Side-chain variants of a minibinder against a DUF3368 domain-containing protein

The binder covered a mostly helical surface of its target, a DUF3368 domain-containing protein. Leucines and a valine gave this patch a nonpolar character, alongside polar side chains, an aspartate, and several basic residues. All structures and binding effects described here were computed, not measured.

Target sequence: MRATSNSSVLIALSSIGQLSILTQRFSDGILIPQAVWHEVVETGAGRAGTTEIATGLNIWLTVQEVANKTLILSLQQDLDDGEAEAIALFCEQPSEALLLDEKKARQVARRIALPVLGTVGLLIWAKQQRVILNLQEQLDALQTGGKFRLSRQVYDEALRRVGELK

Starting binder, 90 residues: SDKEDVEEIDTGLKFLKFLEEQGISESIQVEMVRKYNKLSEEMFKYKTKEEREKYILEEKKEVENNAKNSPEKLTAADKMIELLLALIKQ

Co-folded model of the target and the binder:
């Protein structure tokens, strides 16, 4: 299986030491557009996990240029460059999942029927596969260390799905 | 609002799909998508549907005039205005 990713999912997983979840689920690797690579490596200096992500280049991470610049332009109206390019890359080179966390970007991708998956969904999968032992611990780490915001409804529902919420 | 932003993008994607289906050249697609983005952004600065419609109908005159000597641009312009007016009514 292969996925296409925005930067936020990579950074979130790296910030909690769970980047290896991606290679376990997507053994054929992760595609990212040039804007996501720039965000992670060139403009993200000083962020936790940028070195870990960068060392994945040509091992489990492949940078692809997006050819449809007009599609990027349409998407960039209200999405950031990384989000717009990730969606456009998926349209050009379909994979099994498009990794997005931002609400507006996820809604746009769903409107055009793209298979969206977020950091919380990846962690749920990891718990169900027994790749991680405790989902609540990972969700708490996301919010504390990663500056990742979860609604109470999303937090509780995630725990309920894996049998950690009473 | 995020809902309006998603509808704006979705309508813009329908516009681009139309241009592609018509075989309109890439250079004209880029030009017309930039114009769509500008008009949709400007019209949402008005608060009422009536103000937005008035703005688009005034801009229609310029868009059609700039397109009058290019059948591809005129086809694109007509569809752009149709979609923007439909977006206002949503």
């Amino acid at each position: 299986m292969r996925a296409t990713s925005n930067s936020s999912v990579l950074i979130a997983l790296s910030s909690i030491g769970q980047l290896s979840i991606l290679t376990q689920r997507f053994s054929d690797g992760i595609l990212i557009p040039q804007a996501v690579w720039h965000e992670v490596v060139e403009t993200g200096a000083g962020r936790a996990g940028t070195t870990e992500i960068a060392t994945g280049l040509n091992i489990w991470l492949t940078v692809q240029e997006v050819a449809n610049k007009t599609l990027i332009l349409s998407l960039q109206q209200d999405l950031d460059d990384g989000e717009a390019e990730a969606i456009a890359l998926f349209c050009e080179q379909p994979s099994e999942a498009l990794l997005l966390d931002e609400k507006k970007a996820r809604q746009v991708a769903r409107r055009i029927a793209l298979p969206v998956l977020g950091t919380v969904g990846l962690l749920i999968w990891a718990k169900q596969q027994r790749v991680i032992l405790n989902l609540q611990e990972q969700l708490d780490a996301l919010q504390t260390g990663g500056k990742f915001r979860l609604s109470r409804q999303v937090y509780d529902e995630a725990l309920r799905r894996v049998g950690e919420l009473k | 609002s995020d809902k309006e932003d998603v509808e704006e993008i979705d309508t813009g994607l329908k516009f681009l799909k139309f241009l592609e289906e018509q075989g309109i050249s890439e250079s004209i697609q880029v030009e017309m998508v930039r114009k769509y983005n500008k008009l949709s952004e400007e019209m949402f600065k008005y608060k009422t549907k009536e103000e937005r419609e008035k703005y688009i109908l005034e801009e229609k005159k310029e868009v059609e005039n700039n397109a009058k000597n290019s059948p591809e641009k005129l086809t694109a312009a007509d569809k752009m205005i149709e979609l923007l007016l439909a977006l206002i009514k949503q």

The binder's first helix ran from the target's K104 and R111, past L75 and D78, to T70 and L71. Its second helix lay along the target's T70, L73, S74 and Q77. Each variant was made from, and compared with, the best design up to that point, called the baseline.

1. Swapped into the baseline, G to N at position 12 severely impaired predicted binding. This glycine in the first helix had only grazed the target's S74, and with asparagine no reliable complex emerged. Glycine has no side chain, so it may have allowed a close approach that left no room for one.

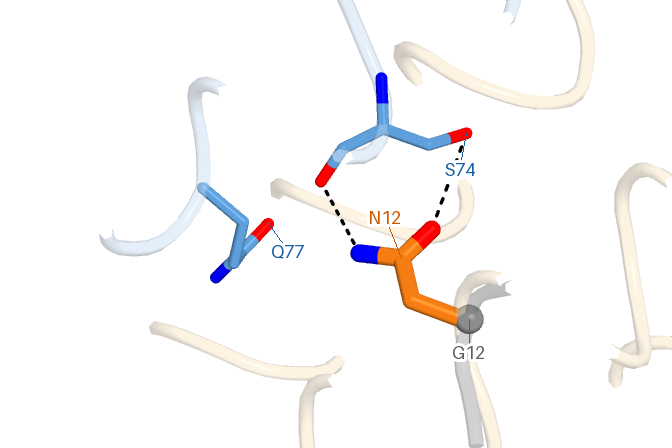
G to N at binder position 12 near target S74 and Q77, with the old residue gray, the new one orange and target residues blue. The close-ups each come from a single predicted structure, whose polar contacts are dashed; the text follows the consensus of the predictions, so the two can differ.

2. D to Y at position 2 was worth a look, because it greatly weakened predicted binding. The aspartate, at the start of the first helix, had made only glancing contact with the target's K104. The tyrosine variant could not be placed with confidence, possibly because a negative charge near that lysine mattered even without close packing.

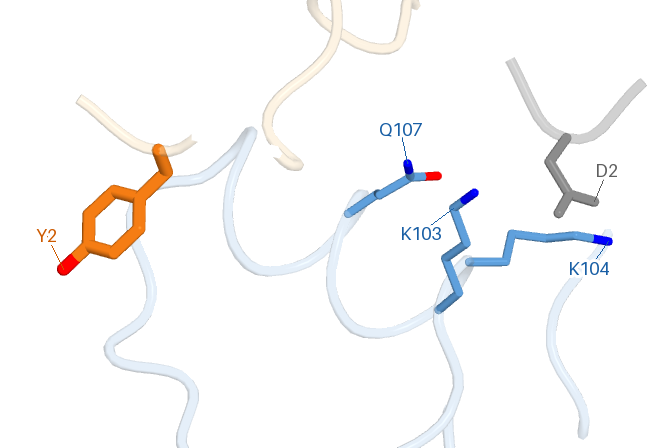
D to Y at position 2, overlaid on the baseline pose, with target K103, K104 and Q107.

3. When L to T at position 16 and S to Q at position 40 were introduced, the modelled complex was far weaker. The binder's L16 had rested against target T70 and L71, while S40, in the second helix, had hydrogen-bonded to target Q77. No dependable binding arrangement remained, and either mutation, or both, could have been responsible.

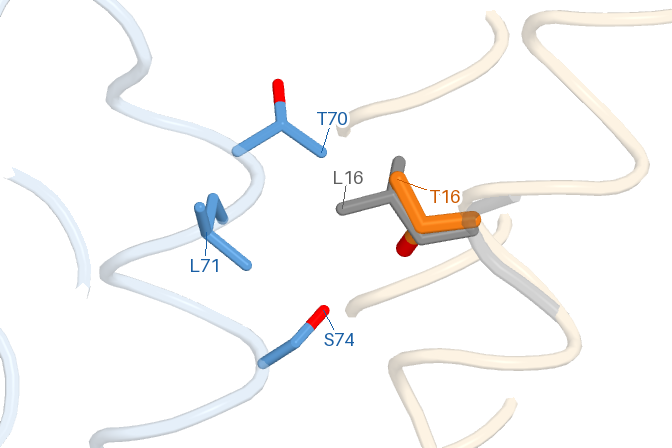
L to T at position 16, overlaid on the baseline pose, with target T70, L71 and S74.

4. Placed in the baseline, D to A at position 2 sharply reduced predicted binding. The aspartate's light contact with target K104 again gave way to an uncertain complex. Since small alanine fared as poorly as bulky tyrosine, losing the aspartate was a likelier cause than crowding. An acid here could both attract the lysine and stabilize the beginning of the helix.

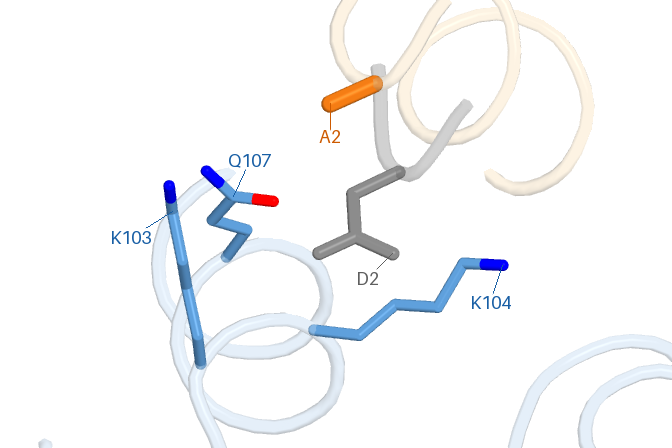
D to A at position 2, with target K103, K104 and Q107.

5. R to L at position 34 deserved attention, because it lowered predicted binding by a wide margin. The arginine, in the second helix, had leaned on the target's L73. Leucine might seem a natural partner for another leucine, yet the variant had no convincing placement. The old contact alone did not explain so large a loss.

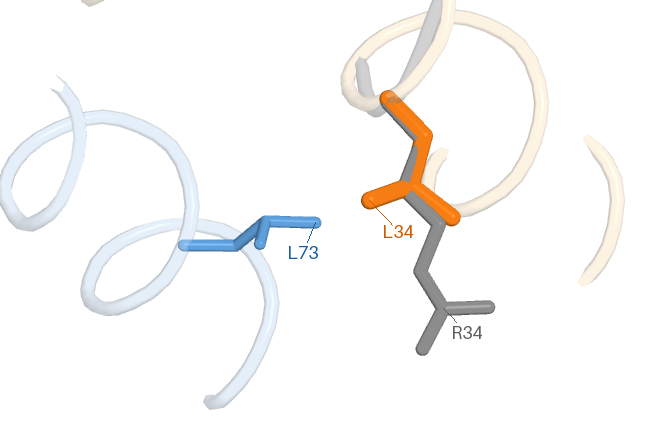
R to L at position 34, overlaid on the baseline pose, with target L73.

6. With I to R at position 9, the computed complex was much weaker. The isoleucine, in the first helix, had nestled among the target's L75, D78, L79 and V108, whereas arginine gave no trustworthy fit. Burying a long, charged side chain among mostly nonpolar neighbors probably cost more than any attraction to D78 could repay.

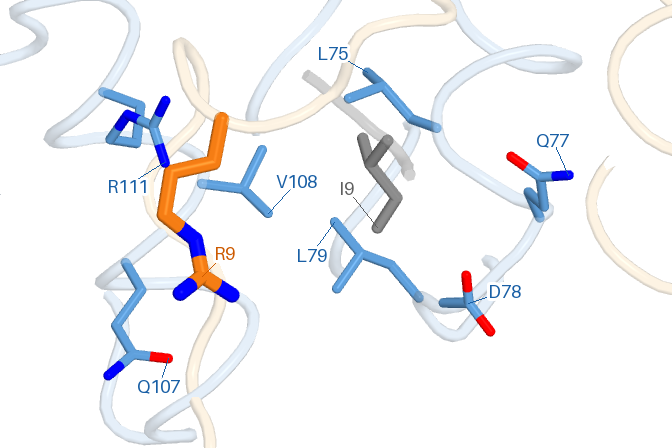
I to R at position 9, overlaid on the baseline pose, with target L75, D78, L79 and V108.

7. Swapped into the baseline, E to A at position 8 boosted predicted binding. This first-helix glutamate had packed against and hydrogen-bonded to target Q77, but had also sat near the negative D78. Alanine scarcely reached Q77, and the binder's N37 lost a backbone hydrogen bond to that residue. Relief of charge repulsion apparently outweighed these losses, perhaps helped by alanine's preference for helices. This variant became the baseline.

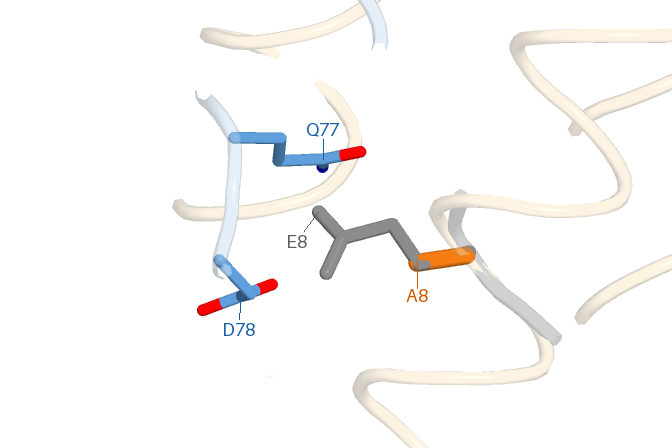
E to A at position 8, with target Q77 and D78.

8. D to K at position 5 was worth examining, because it impaired predicted binding. In the first helix, the aspartate had formed a salt bridge with target K104 while lying close to the like-charged D78. Lysine reversed the arrangement, pairing with D78 but approaching the positive K104, so one repulsion seemingly replaced another. New contacts from the binder's I9 and N37 to target Q77 did not compensate, and the mutation was dropped.

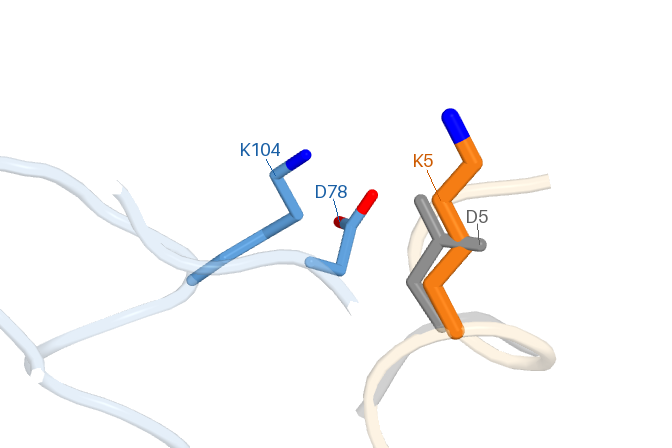
D to K at position 5, with target D78 and K104.

9. When L to A at position 16 was introduced, the predicted complex was weaker. Leucine had covered target T70 and L71, whereas alanine merely brushed S74, suggesting that lost nonpolar contact was the cost. Elsewhere, the binder's D2 and V6 came off target K104, its V6 met target R111, and its K14 drew near that arginine's like charge. The baseline kept its leucine.

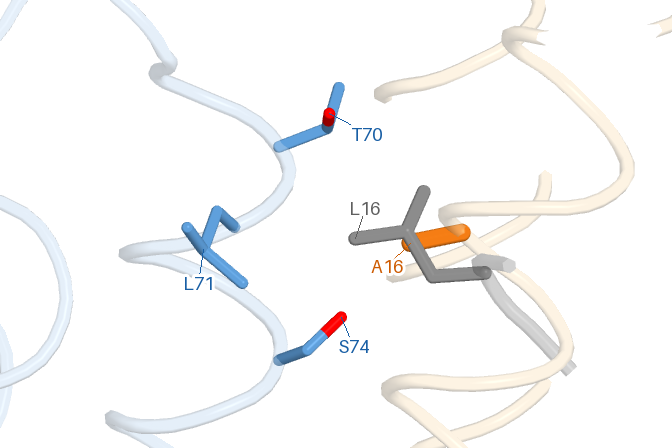
L to A at position 16, with target T70, L71 and S74.

10. Placed together in the baseline, D to S at position 5 and E to D at position 7 improved predicted binding. Serine stayed against target D78 and K104, giving up the salt bridge to K104 but replacing the repulsion from D78 with a hydrogen bond. The shorter acid at position 7 kept the salt bridge to target R111, and the binder's E20 gained a hydrogen bond to target N68. A neutral residue plausibly suited a spot between opposite charges, but neither mutation was tested alone. Both were carried forward.

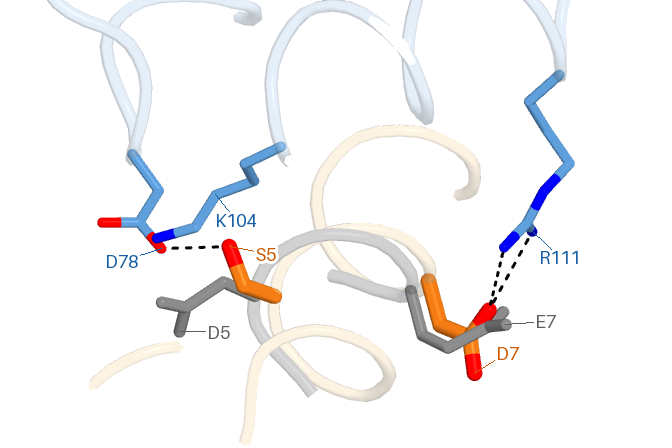
D to S at position 5 and E to D at position 7, with target D78, K104 and R111.

11. V to E at position 6 merited a look, because it strongly impaired predicted binding. This first-helix valine had sat against the target's Q107 and V108, and glutamate left the complex poorly defined. Despite the basic residues nearby, the immediate surroundings probably called for a nonpolar side chain.

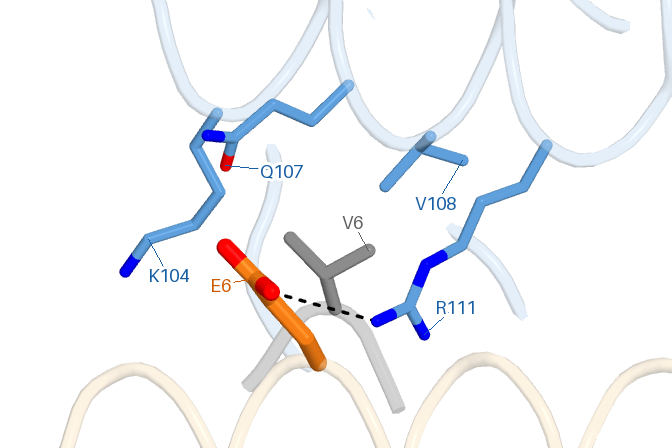
V to E at position 6, with target K104, Q107, V108 and R111.

12. Once I to Y at position 9 was introduced, the modelled complex was far weaker. In this baseline the isoleucine touched target L75, Q77, D78, L79 and V108, but tyrosine yielded no credible binding mode. Together with the arginine result, this suggested a snug site that could not take a large side chain with a polar tip.

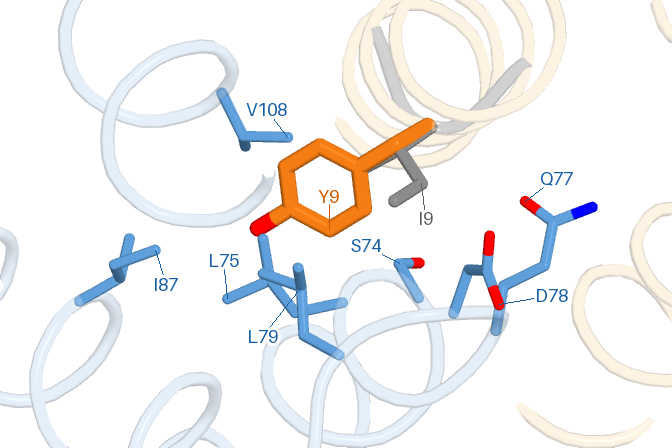
I to Y at position 9, overlaid on the baseline pose, with target L75, Q77, D78, L79 and V108.

13. Swapped into the baseline, L to K at position 16 greatly reduced predicted binding. Leucine's fit against target T70 and L71 gave way to an unreliable complex. Alanine had done less harm in an earlier baseline, so putting a charge against this patch may have been costlier than leaving it uncovered.

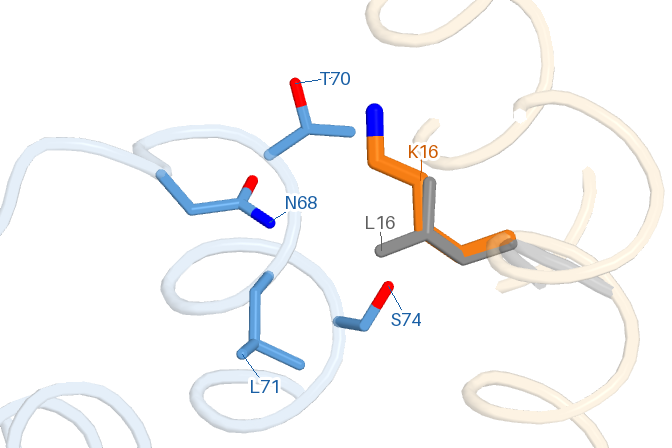
L to K at position 16, overlaid on the baseline pose, with target N68, T70, L71 and S74.

14. D to I at position 10 was worth a look, because it greatly improved predicted binding. This first-helix aspartate had lain against target R111 and formed a salt bridge with it. Isoleucine gave up the charge pairing, kept the packing and also reached target V108. It likely extended the nonpolar core along the arginine's hydrocarbon stem, while the binder's D7 could still pair with the charged tip. The mutation joined the baseline.

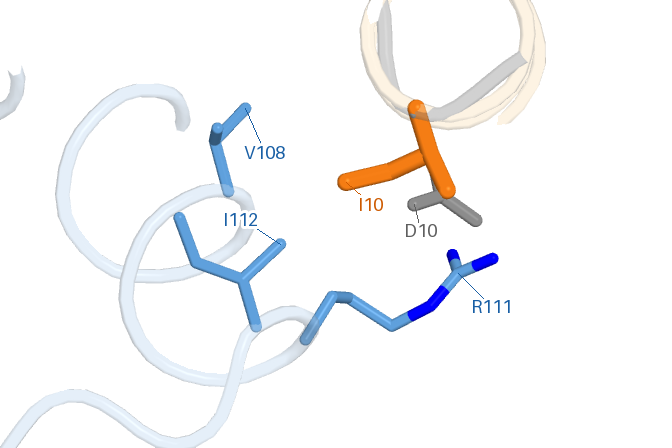
D to I at position 10, with target V108, R111 and I112.

15. When I to V at position 9 and Q to L at position 29 were introduced, the predicted complex was weaker. Valine held on to target L75, Q77 and V108 but no longer reached D78 or L79. In the second helix, leucine settled against target T70, which glutamine had hardly touched, while the binder's V33 lost contact with it. An underfilled site at position 9 was a plausible cause, though the two effects could not be separated. Neither mutation was kept.

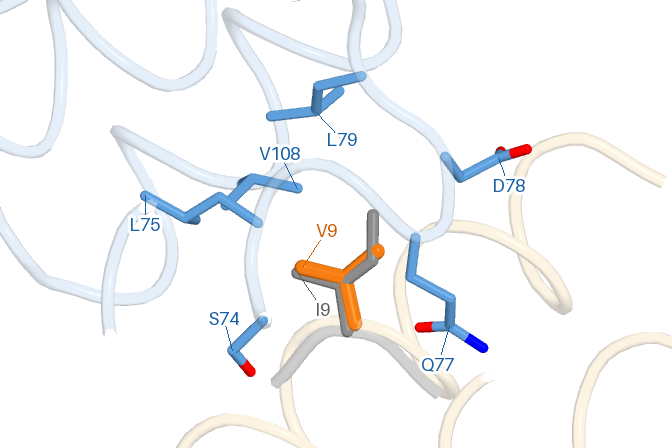
I to V at position 9, with target L75, Q77, D78, L79 and V108.

16. Placed in the baseline, E to D at position 41 left predicted binding about the same. The second-helix glutamate had only skimmed target Q77, and aspartate formed a hydrogen bond with it. Such a bond may add little at the edge of an interface, where water competes for the same groups. The baseline stayed as it was.

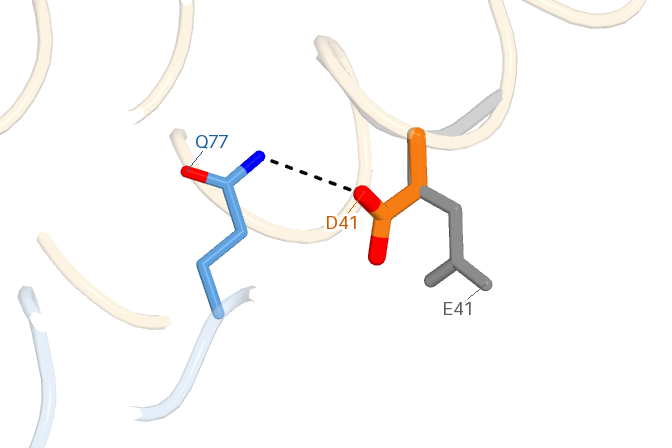
E to D at position 41, with target Q77.

The best design overall was variant 14, which was predicted to bind far better than the start and had a confidently modelled interface. It carried D to S at position 5, E to D at position 7, E to A at position 8 and D to I at position 10.

Final binder sequence: SDKESVDAIITGLKFLKFLEEQGISESIQVEMVRKYNKLSEEMFKYKTKEEREKYILEEKKEVENNAKNSPEKLTAADKMIELLLALIKQ

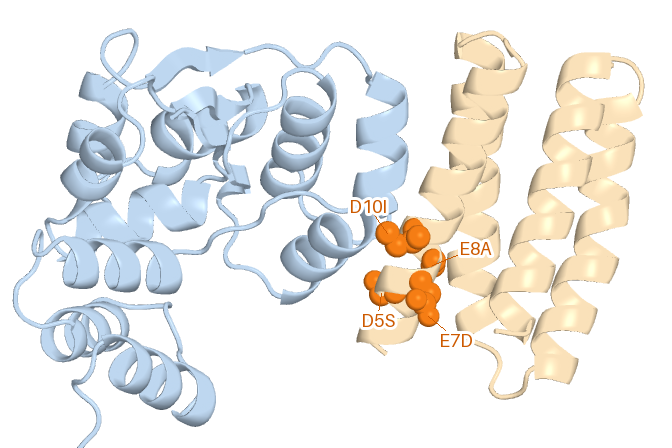
The whole final complex, with the target pale blue, the binder pale orange and side chains that differ from the start as orange spheres.

For this target, the predictions favored a first helix with a nonpolar face. That meant valine at position 6 and isoleucine at position 10 against target V108, isoleucine at position 9 among target L75, L79 and V108, and leucine at position 16 over target T70 and L71. The binder's L13, which was never varied, continued that face against target L75 and I112. From the second helix, V33 and R34 packed against target L73, N37 hydrogen-bonded to its backbone, and S40 hydrogen-bonded to target Q77. Of these four, only R34 was varied alone, and arginine was strongly preferred to leucine.

Around that core, the predictions favored aspartate at position 2 near target K104 and a small, neutral residue at position 8 near target D78, along with the combination of serine at position 5 and aspartate at position 7. They disfavored charges at positions 6, 9 and 16, an aromatic ring at position 9, alanine at position 16, lysine at position 5 and asparagine in place of the glycine at position 12. Hydrogen bonds and salt bridges were not always worth keeping: predicted binding improved when they were traded for less repulsion or more nonpolar packing.